Nanobody replacements against a Sphingomonas DUF6961 protein

The target is a DUF6961 family protein from Sphingomonas, possibly a single domain of it, and the binder is a 116-residue nanobody.

Target sequence: MTSPQDEQQRRWAEALAFEKQWGVDAPLRIAERIGVVALLGDEQGIARLKQIAACVDQIIQAKVRNAQ

Starting nanobody: QVQLVESGGGLVQPGGRLRLSCAASGFDFFFMTIQWYRQSPGTERELVAAISMTGKNIDYGDSVKGRFTISRDNAKTTVYLEMNSLKPEDTATYYCSAILGRRQYWGRGTQVTVSS

Folding the sequences together gives this model.
Amino acid sequence: MTSPQDEQQRRWAEALAFEKQWGVDAPLRIAERIGVVALLGDEQGIARLKQIAACVDQIIQAKVRNAQ
Amino acid sequence: QVQLVESGGGLVQPGGRLRLSCAASGFDFFFMTIQWYRQSPGTERELVAAISMTGKNIDYGDSVKGRFTISRDNAKTTVYLEMNSLKPEDTATYYCSAILGRRQYWGRGTQVTVSS
């Protein structure tokens, strides 16, 4: 259905949206979202959200480095 | 409730080594950025080392670069501080800190004493 490159592009786009909306709070908001999907037993949703969080980490850390 | 428990402190001779551990609980460890701070009596806490959620971003205080190594083990929900070539100036209470969004949590600290 989709290539690994397409998946990574989607995770990055989703991470940019989270960071634009929440800034440094984005990881916490993703963790809250994981709590919701975990109640539904959605293991793939958890994995996807953790991939998004990893991208958010890179965005936030790049901004911290640039502000120095 | 986020809880951080430090361990591994003690008394060592100069040039010695110690490994500190910070065990985290009460929230998903994956989302924690972890820092080590230290403080001697009468001084302000100083940043020793920091590691981001993914472990891809690591920082060290200037006085410990090349001697200390921070790492994380998400399966054990633990962050480590490997301290080598210890000096009397490294004597302090070492605190683990976790950052979740805008919130910062602290452990109770573990004492490291480097005596000549």

The starting design sits against a mostly helical surface. In CDR1, Phe27, Phe30 and Phe31 cover a largely nonpolar stretch of the target. In CDR2, Ser52, Met53, Thr54 and Asn57 gather around target Asp57 and Gln61, while Arg102 of CDR3 pairs with target Asp25. Residues are numbered sequentially along each chain, not by an antibody scheme.

Every structure and outcome here is a computer's estimate, and none comes from an experiment. Each round alters the baseline, the best design up to that point.

Round 1. Binder Phe31 rests against target Pro27, Ile30, Ala31 and Ile34. True or false: relative to the baseline, F31M would favor binding. Prediction: False; it would disfavor binding. The variant cannot be placed on the target with confidence. Methionine is also nonpolar, but its flexible chain probably covers this patch less well than a flat ring. Phe31 stays.

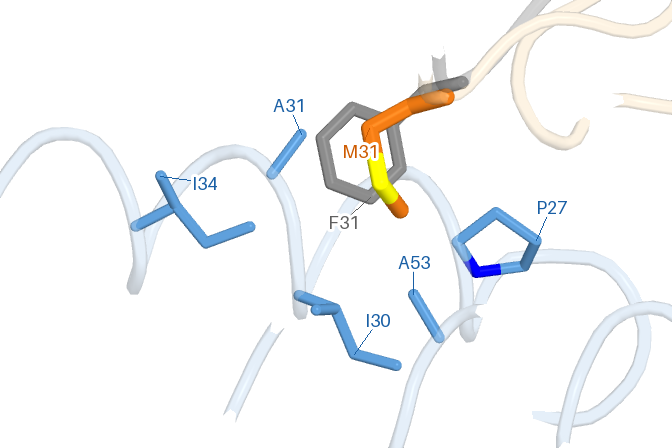
F31M near target Pro27, Ile30, Ala31 and Ile34, with the old side chain gray, the new one orange and target residues blue. In every panel, a dashed line is a polar contact in that particular model; the text follows the consensus of the predictions, so the two can differ.

Round 2. Binder Phe27 lies against target Leu28 and Ala31. Does F27Y make the nanobody a weaker binder? Prediction: Yes, weaker. No reliable arrangement of the complex emerges. Tyrosine adds only a hydroxyl, so this nonpolar spot may have little tolerance for extra size or polarity. Phe27 stays.

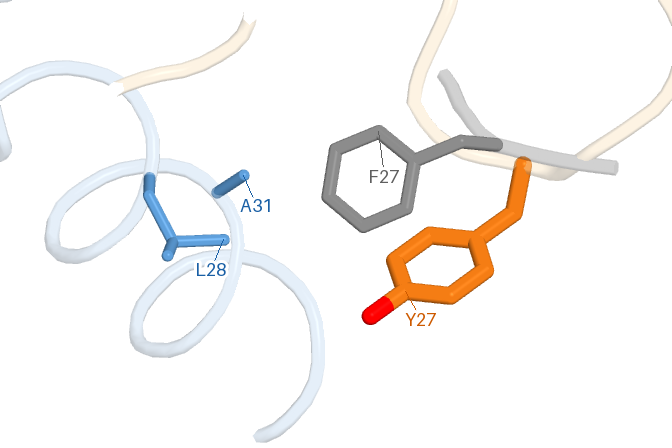
F27Y beside target Leu28 and Ala31.

Round 3. Binder Thr33 only grazes target Gln61. Is T33R a help, a hindrance or neither for binding? Prediction: A help. Arginine brushes target Asp57, Ile60 and Gln61, and binder Met53 gains a backbone hydrogen bond to target Asp57. A long, positive side chain plausibly suits the surroundings of that aspartate, although its direct contacts are light. T33R enters the baseline.

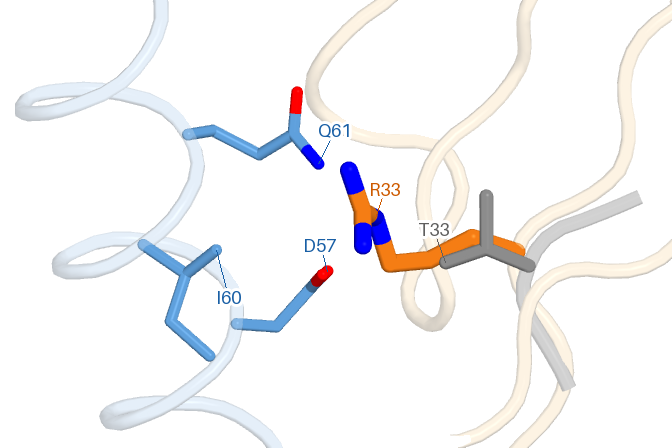
T33R with target Asp57, Ile60 and Gln61.

Round 4. In the baseline, binder Asp59 forms a salt bridge with target Arg65. True or false: D59S would favor binding. Prediction: False; binding would be about the same. Serine makes no lasting contact with the target. The lost bridge apparently contributes little, as is common for charge pairs exposed to water. The baseline keeps Asp59.

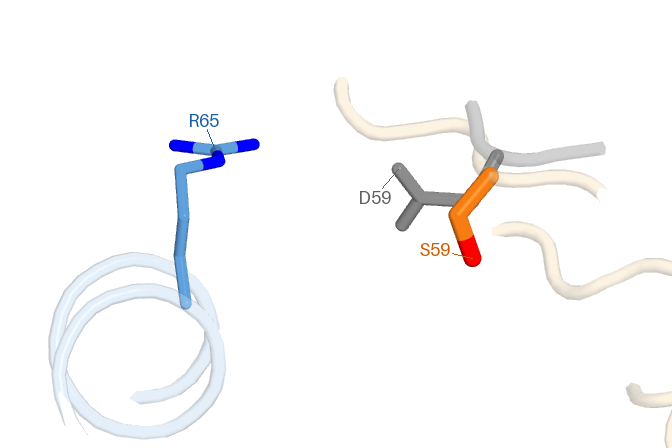
D59S near target Arg65.

Round 5. Binder Phe27 meets target Leu28 and Ala31, while binder Arg33 skims target Asp57, Ile60 and Gln61. Does F27W+R33N weaken binding? Prediction: Yes, greatly. The binder's placement becomes uncertain. Tryptophan may be too bulky, and asparagine lacks arginine's reach and charge, but their effects cannot be separated here. Neither is kept.

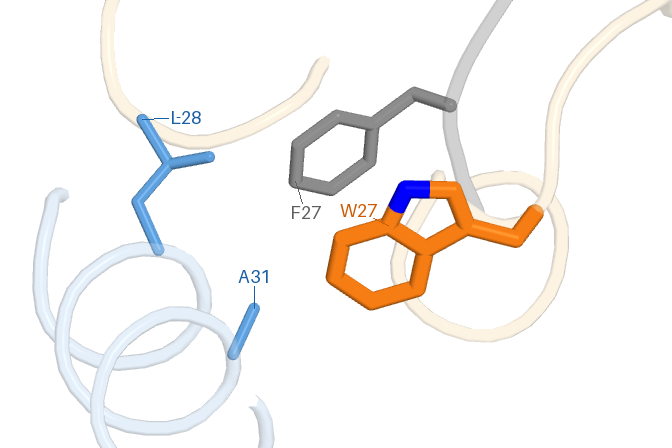
F27W beside target Leu28 and Ala31, with the variant laid onto the earlier design's pose.

Round 6. Binder Phe29 has no consistent contact with the target. What is your verdict on F29L: help, hindrance or neither? Prediction: A help. Leucine also stays off the target, and binder Phe31 loses its contact with target Ile30. The contacts do not explain the gain, though a change in how CDR1 settles is possible. F29L is carried forward.

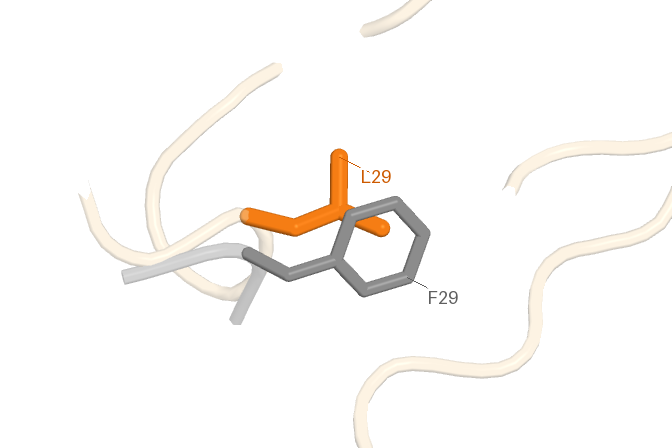
F29L, with no target residue close enough to be drawn.

Round 7. Binder Arg103 makes no sustained contact with the target. True or false: R103S would favor binding. Prediction: False; binding would be essentially unaffected. Serine finds no partner either, suggesting that this position's length and charge matter little to the interface. The baseline is unchanged.

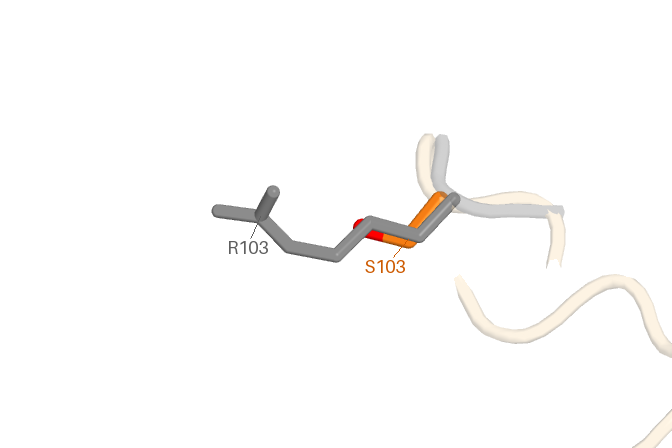
R103S, with no target residue near enough to show.

Round 8. Binder Lys56 grazes target Gln58. Binder Arg102 lies against target Val24 and Asp25, holding the latter by a salt bridge and a backbone hydrogen bond. Does K56S+R102G make a weaker binder? Prediction: Yes, far weaker. Ser56 lightly brushes target Asp57 and Gln58, Gly102 retains only the backbone bond, and binder Thr54 no longer nestles against target Asp57. Losing arginine's charge and nonpolar contact is the likelier cause, though neither replacement is tested alone. Both are dropped.

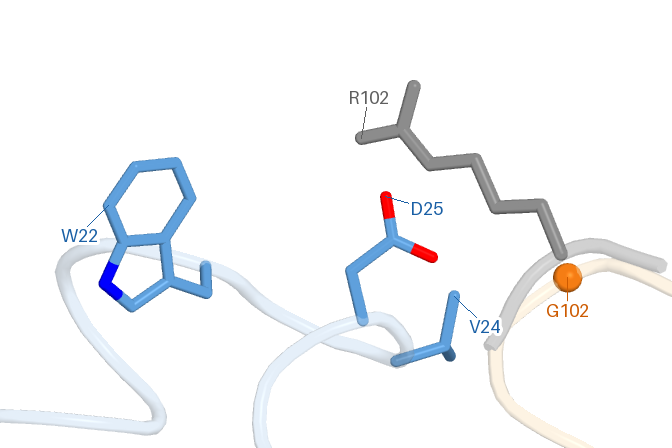
R102G with target Trp22, Val24 and Asp25.

Round 9. Binder Phe31 now covers target Pro27, Ala31 and Ile34, and binder Leu100 leans on target Leu28. Would F31I+L100S help binding, hinder it or do neither? Prediction: A large hindrance. No dependable binding position is found. Both replacements shrink nonpolar side chains, which could leave the target's hydrophobic patch poorly covered, but their shares of the loss are unknown. Neither is adopted.

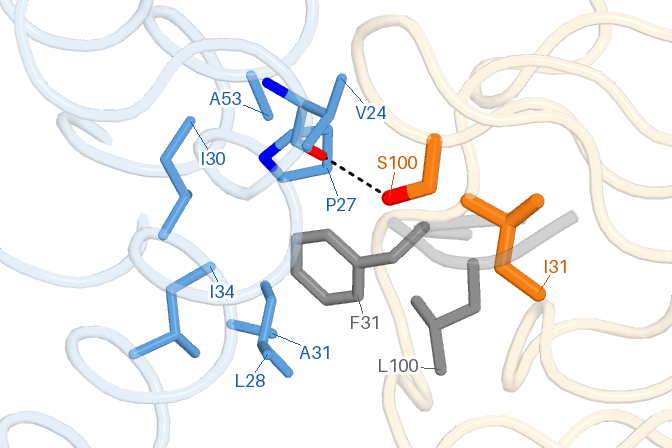
F31I+L100S near target Pro27, Leu28, Ala31 and Ile34.

Round 10. In this baseline, binder Asn57 rests against target Gln61. True or false: N57Y would favor binding. Prediction: False; binding would hardly change. Tyrosine lies along target Asp57, Gln58 and Gln61 and hydrogen-bonds to Gln58, while binder Arg33 settles against target Ile60. Added contacts need not bring a net gain, perhaps because these polar groups must give up water to make them. Asn57 stays.

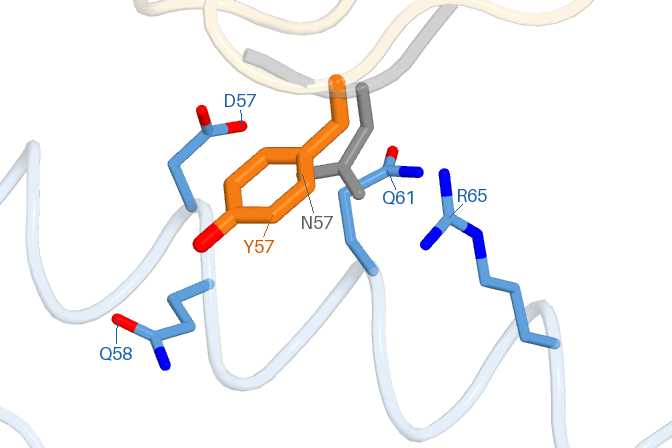
N57Y with target Asp57, Gln58, Gln61 and Arg65.

Round 11. Binder Phe31 contacts target Pro27, Ala31 and Ile34, and binder Leu100 contacts target Leu28. Does F31H+L100E weaken binding? Prediction: Yes, by a wide margin. The complex has no trustworthy modelled arrangement. A polar ring and a negative charge probably make poor partners for this nonpolar surface, although either could account for most of the loss. Both are discarded.

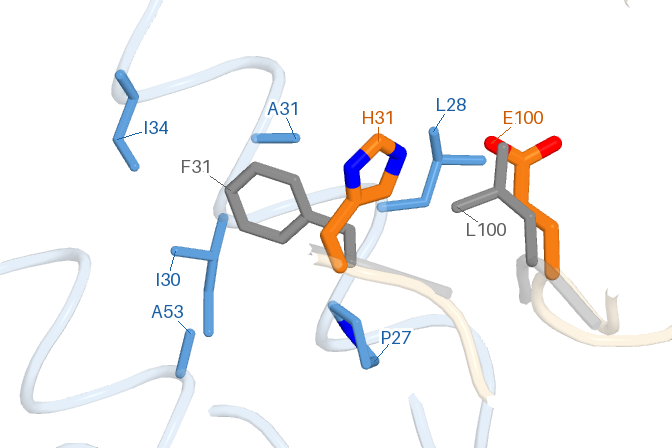
F31H+L100E near target Pro27, Leu28, Ala31 and Ile34, with the variant laid onto the earlier design's pose.

Round 12. Binder Phe31 still spans target Pro27, Ala31 and Ile34. Is F31L a help, a hindrance or neither? Prediction: A large hindrance. Leucine keeps target Ala31 and Ile34 but misses Pro27. Binder Leu100 picks up target Pro27, and binder Arg103 meets target Leu28 as binder Phe27 loses it. This reshuffling suggests that phenylalanine's shape helps seat the neighboring residues, and that nonpolar character alone is insufficient. Phe31 stays.

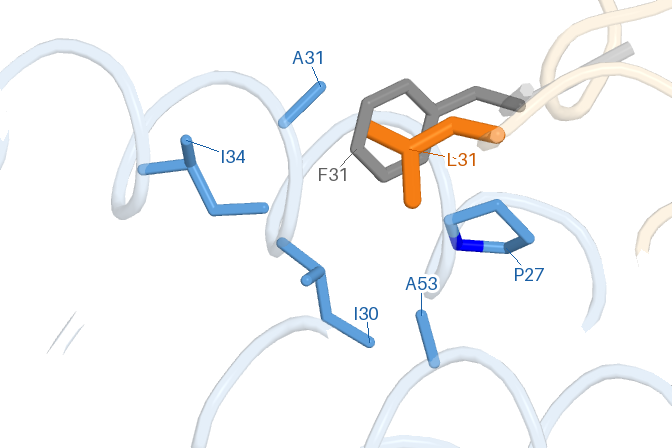
F31L with target Pro27, Ile30, Ala31 and Ile34.

Round 13. Binder Phe31 sits on target Pro27, Ala31 and Ile34, while binder Arg102 contacts target Val24 and pairs with Asp25. True or false: F31Y+R102K would favor binding. Prediction: False; it would disfavor binding. Tyr31 loses target Pro27, and binder Phe30 loses target Lys50. Lys102 preserves the interactions with target Asp25 but no longer reaches Val24. Keeping a ring and a positive charge seems not to preserve the fit, though the loss cannot be assigned to either replacement. Neither is kept.

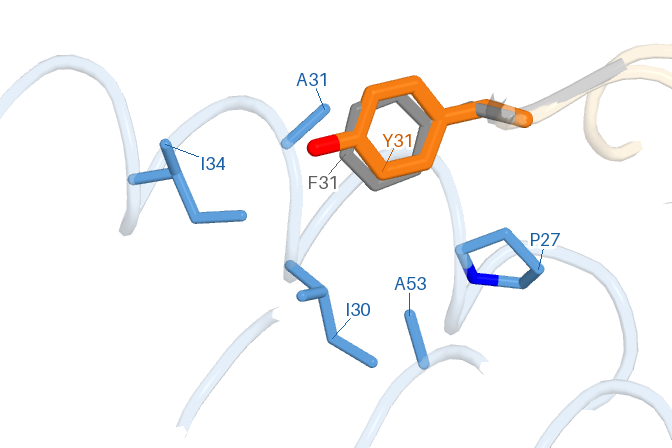
F31Y with target Pro27, Ile30, Ala31 and Ile34.

Round 14. Binder Met32 has no regular target contact, while binder Ser52 hydrogen-bonds to target Asp57 and rests against Gln61. Does M32L+S52T make a weaker binder? Prediction: No, a stronger one. Leu32 stays off the target, and Thr52 keeps the contact with target Gln61 but not the hydrogen bond. Binder Arg33 now forms a salt bridge with target Asp57 and a hydrogen bond to its backbone, and binder Asp28 pairs with target Lys50. The replacements may act by repositioning the loops, and neither can be credited alone. Both join the baseline.

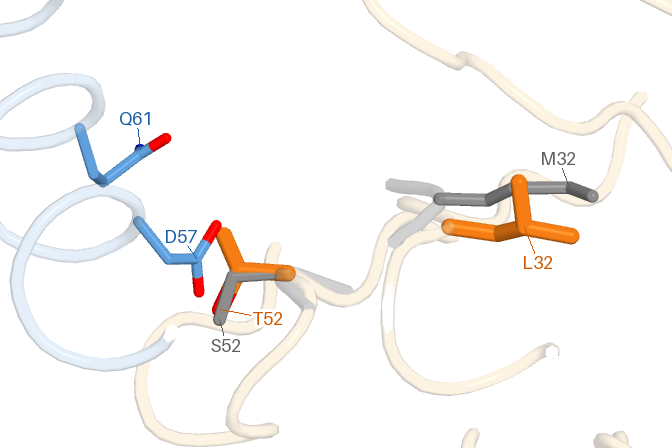
M32L+S52T with target Asp57 and Gln61.

Round 15. Binder Gly101 makes glancing contact with target Val24 and Asp25. What is your verdict on G101Q: help, hindrance or neither? Prediction: A large hindrance. The binder can no longer be positioned reliably. Glycine may permit a close approach or a backbone turn that glutamine cannot, right beside binder Arg102. Gly101 stays.

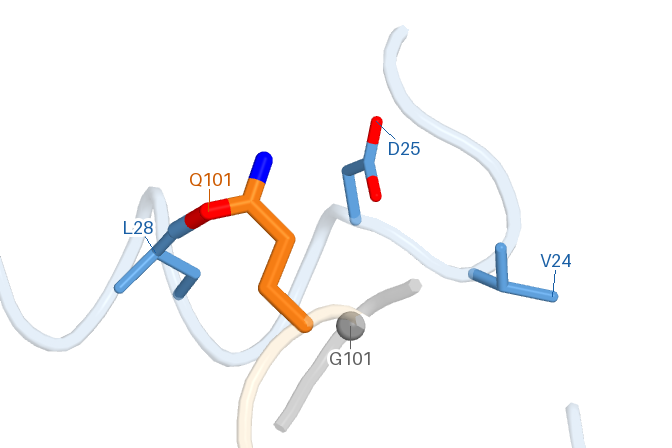
G101Q near target Val24, Asp25 and Leu28.

Round 16. Binder Arg33 forms a salt bridge with target Asp57 and hydrogen-bonds to its backbone and to target Gln61. True or false: R33K would favor binding. Prediction: False; it would disfavor binding. Lysine merely brushes target Gln61. It keeps the charge, so arginine's longer reach and ability to donate several hydrogen bonds probably make the difference. Arg33 stays.

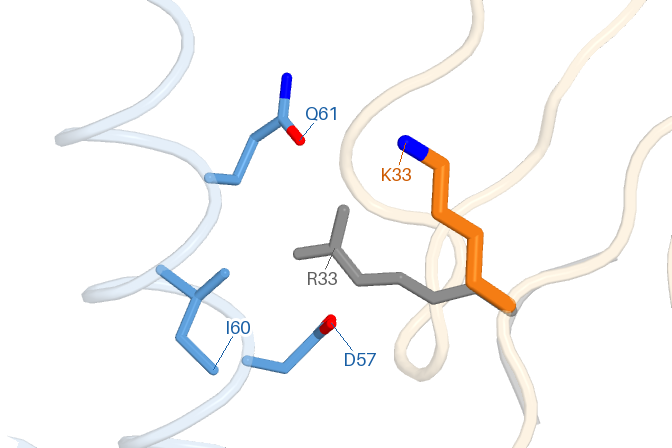
R33K with target Asp57, Ile60 and Gln61.

The best design overall comes from round 14 and carries F29L+M32L+T33R+S52T. It is predicted to bind far better than the starting design, and its interface is modelled with confidence.

Final nanobody: QVQLVESGGGLVQPGGRLRLSCAASGFDLFFLRIQWYRQSPGTERELVAAITMTGKNIDYGDSVKGRFTISRDNAKTTVYLEMNSLKPEDTATYYCSAILGRRQYWGRGTQVTVSS

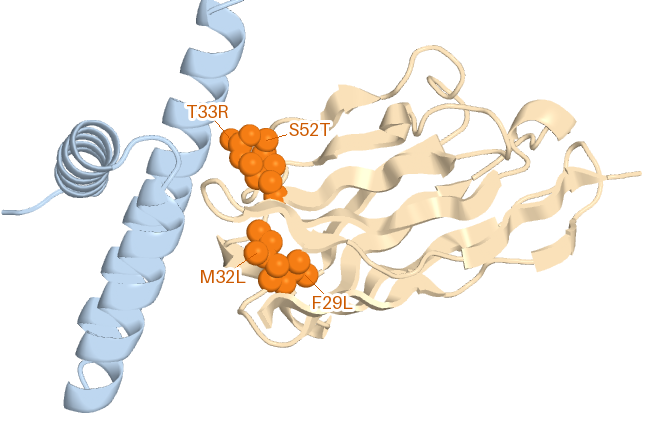
The whole final complex, with the target pale blue, the binder pale orange and the side chains that differ from the start as orange spheres.

On the nonpolar patch formed by target Pro27, Leu28, Ala31 and Ile34, the predictions favor phenylalanine at binder positions 27 and 31. Leu100 also covers this patch, though it is only replaced alongside Phe31. Around target Asp57 and Gln61, they favor arginine at binder position 33, accompanied by hydrogen bonds from Met53 and Thr54. At target Val24 and Asp25, they favor keeping binder Gly101 and probably Arg102. Binder Asp28 and Phe30 meet target Lys50, but neither is varied.

The predictions also favor leucine at binder position 29, away from the target, and Leu32 with Thr52 as a pair, while the replacements tried at 57, 59 and 103 make little difference. They argue against smaller, larger or more polar substitutes for Phe27 and Phe31, against glutamine at 101, and against treating lysine as the equal of arginine at 33.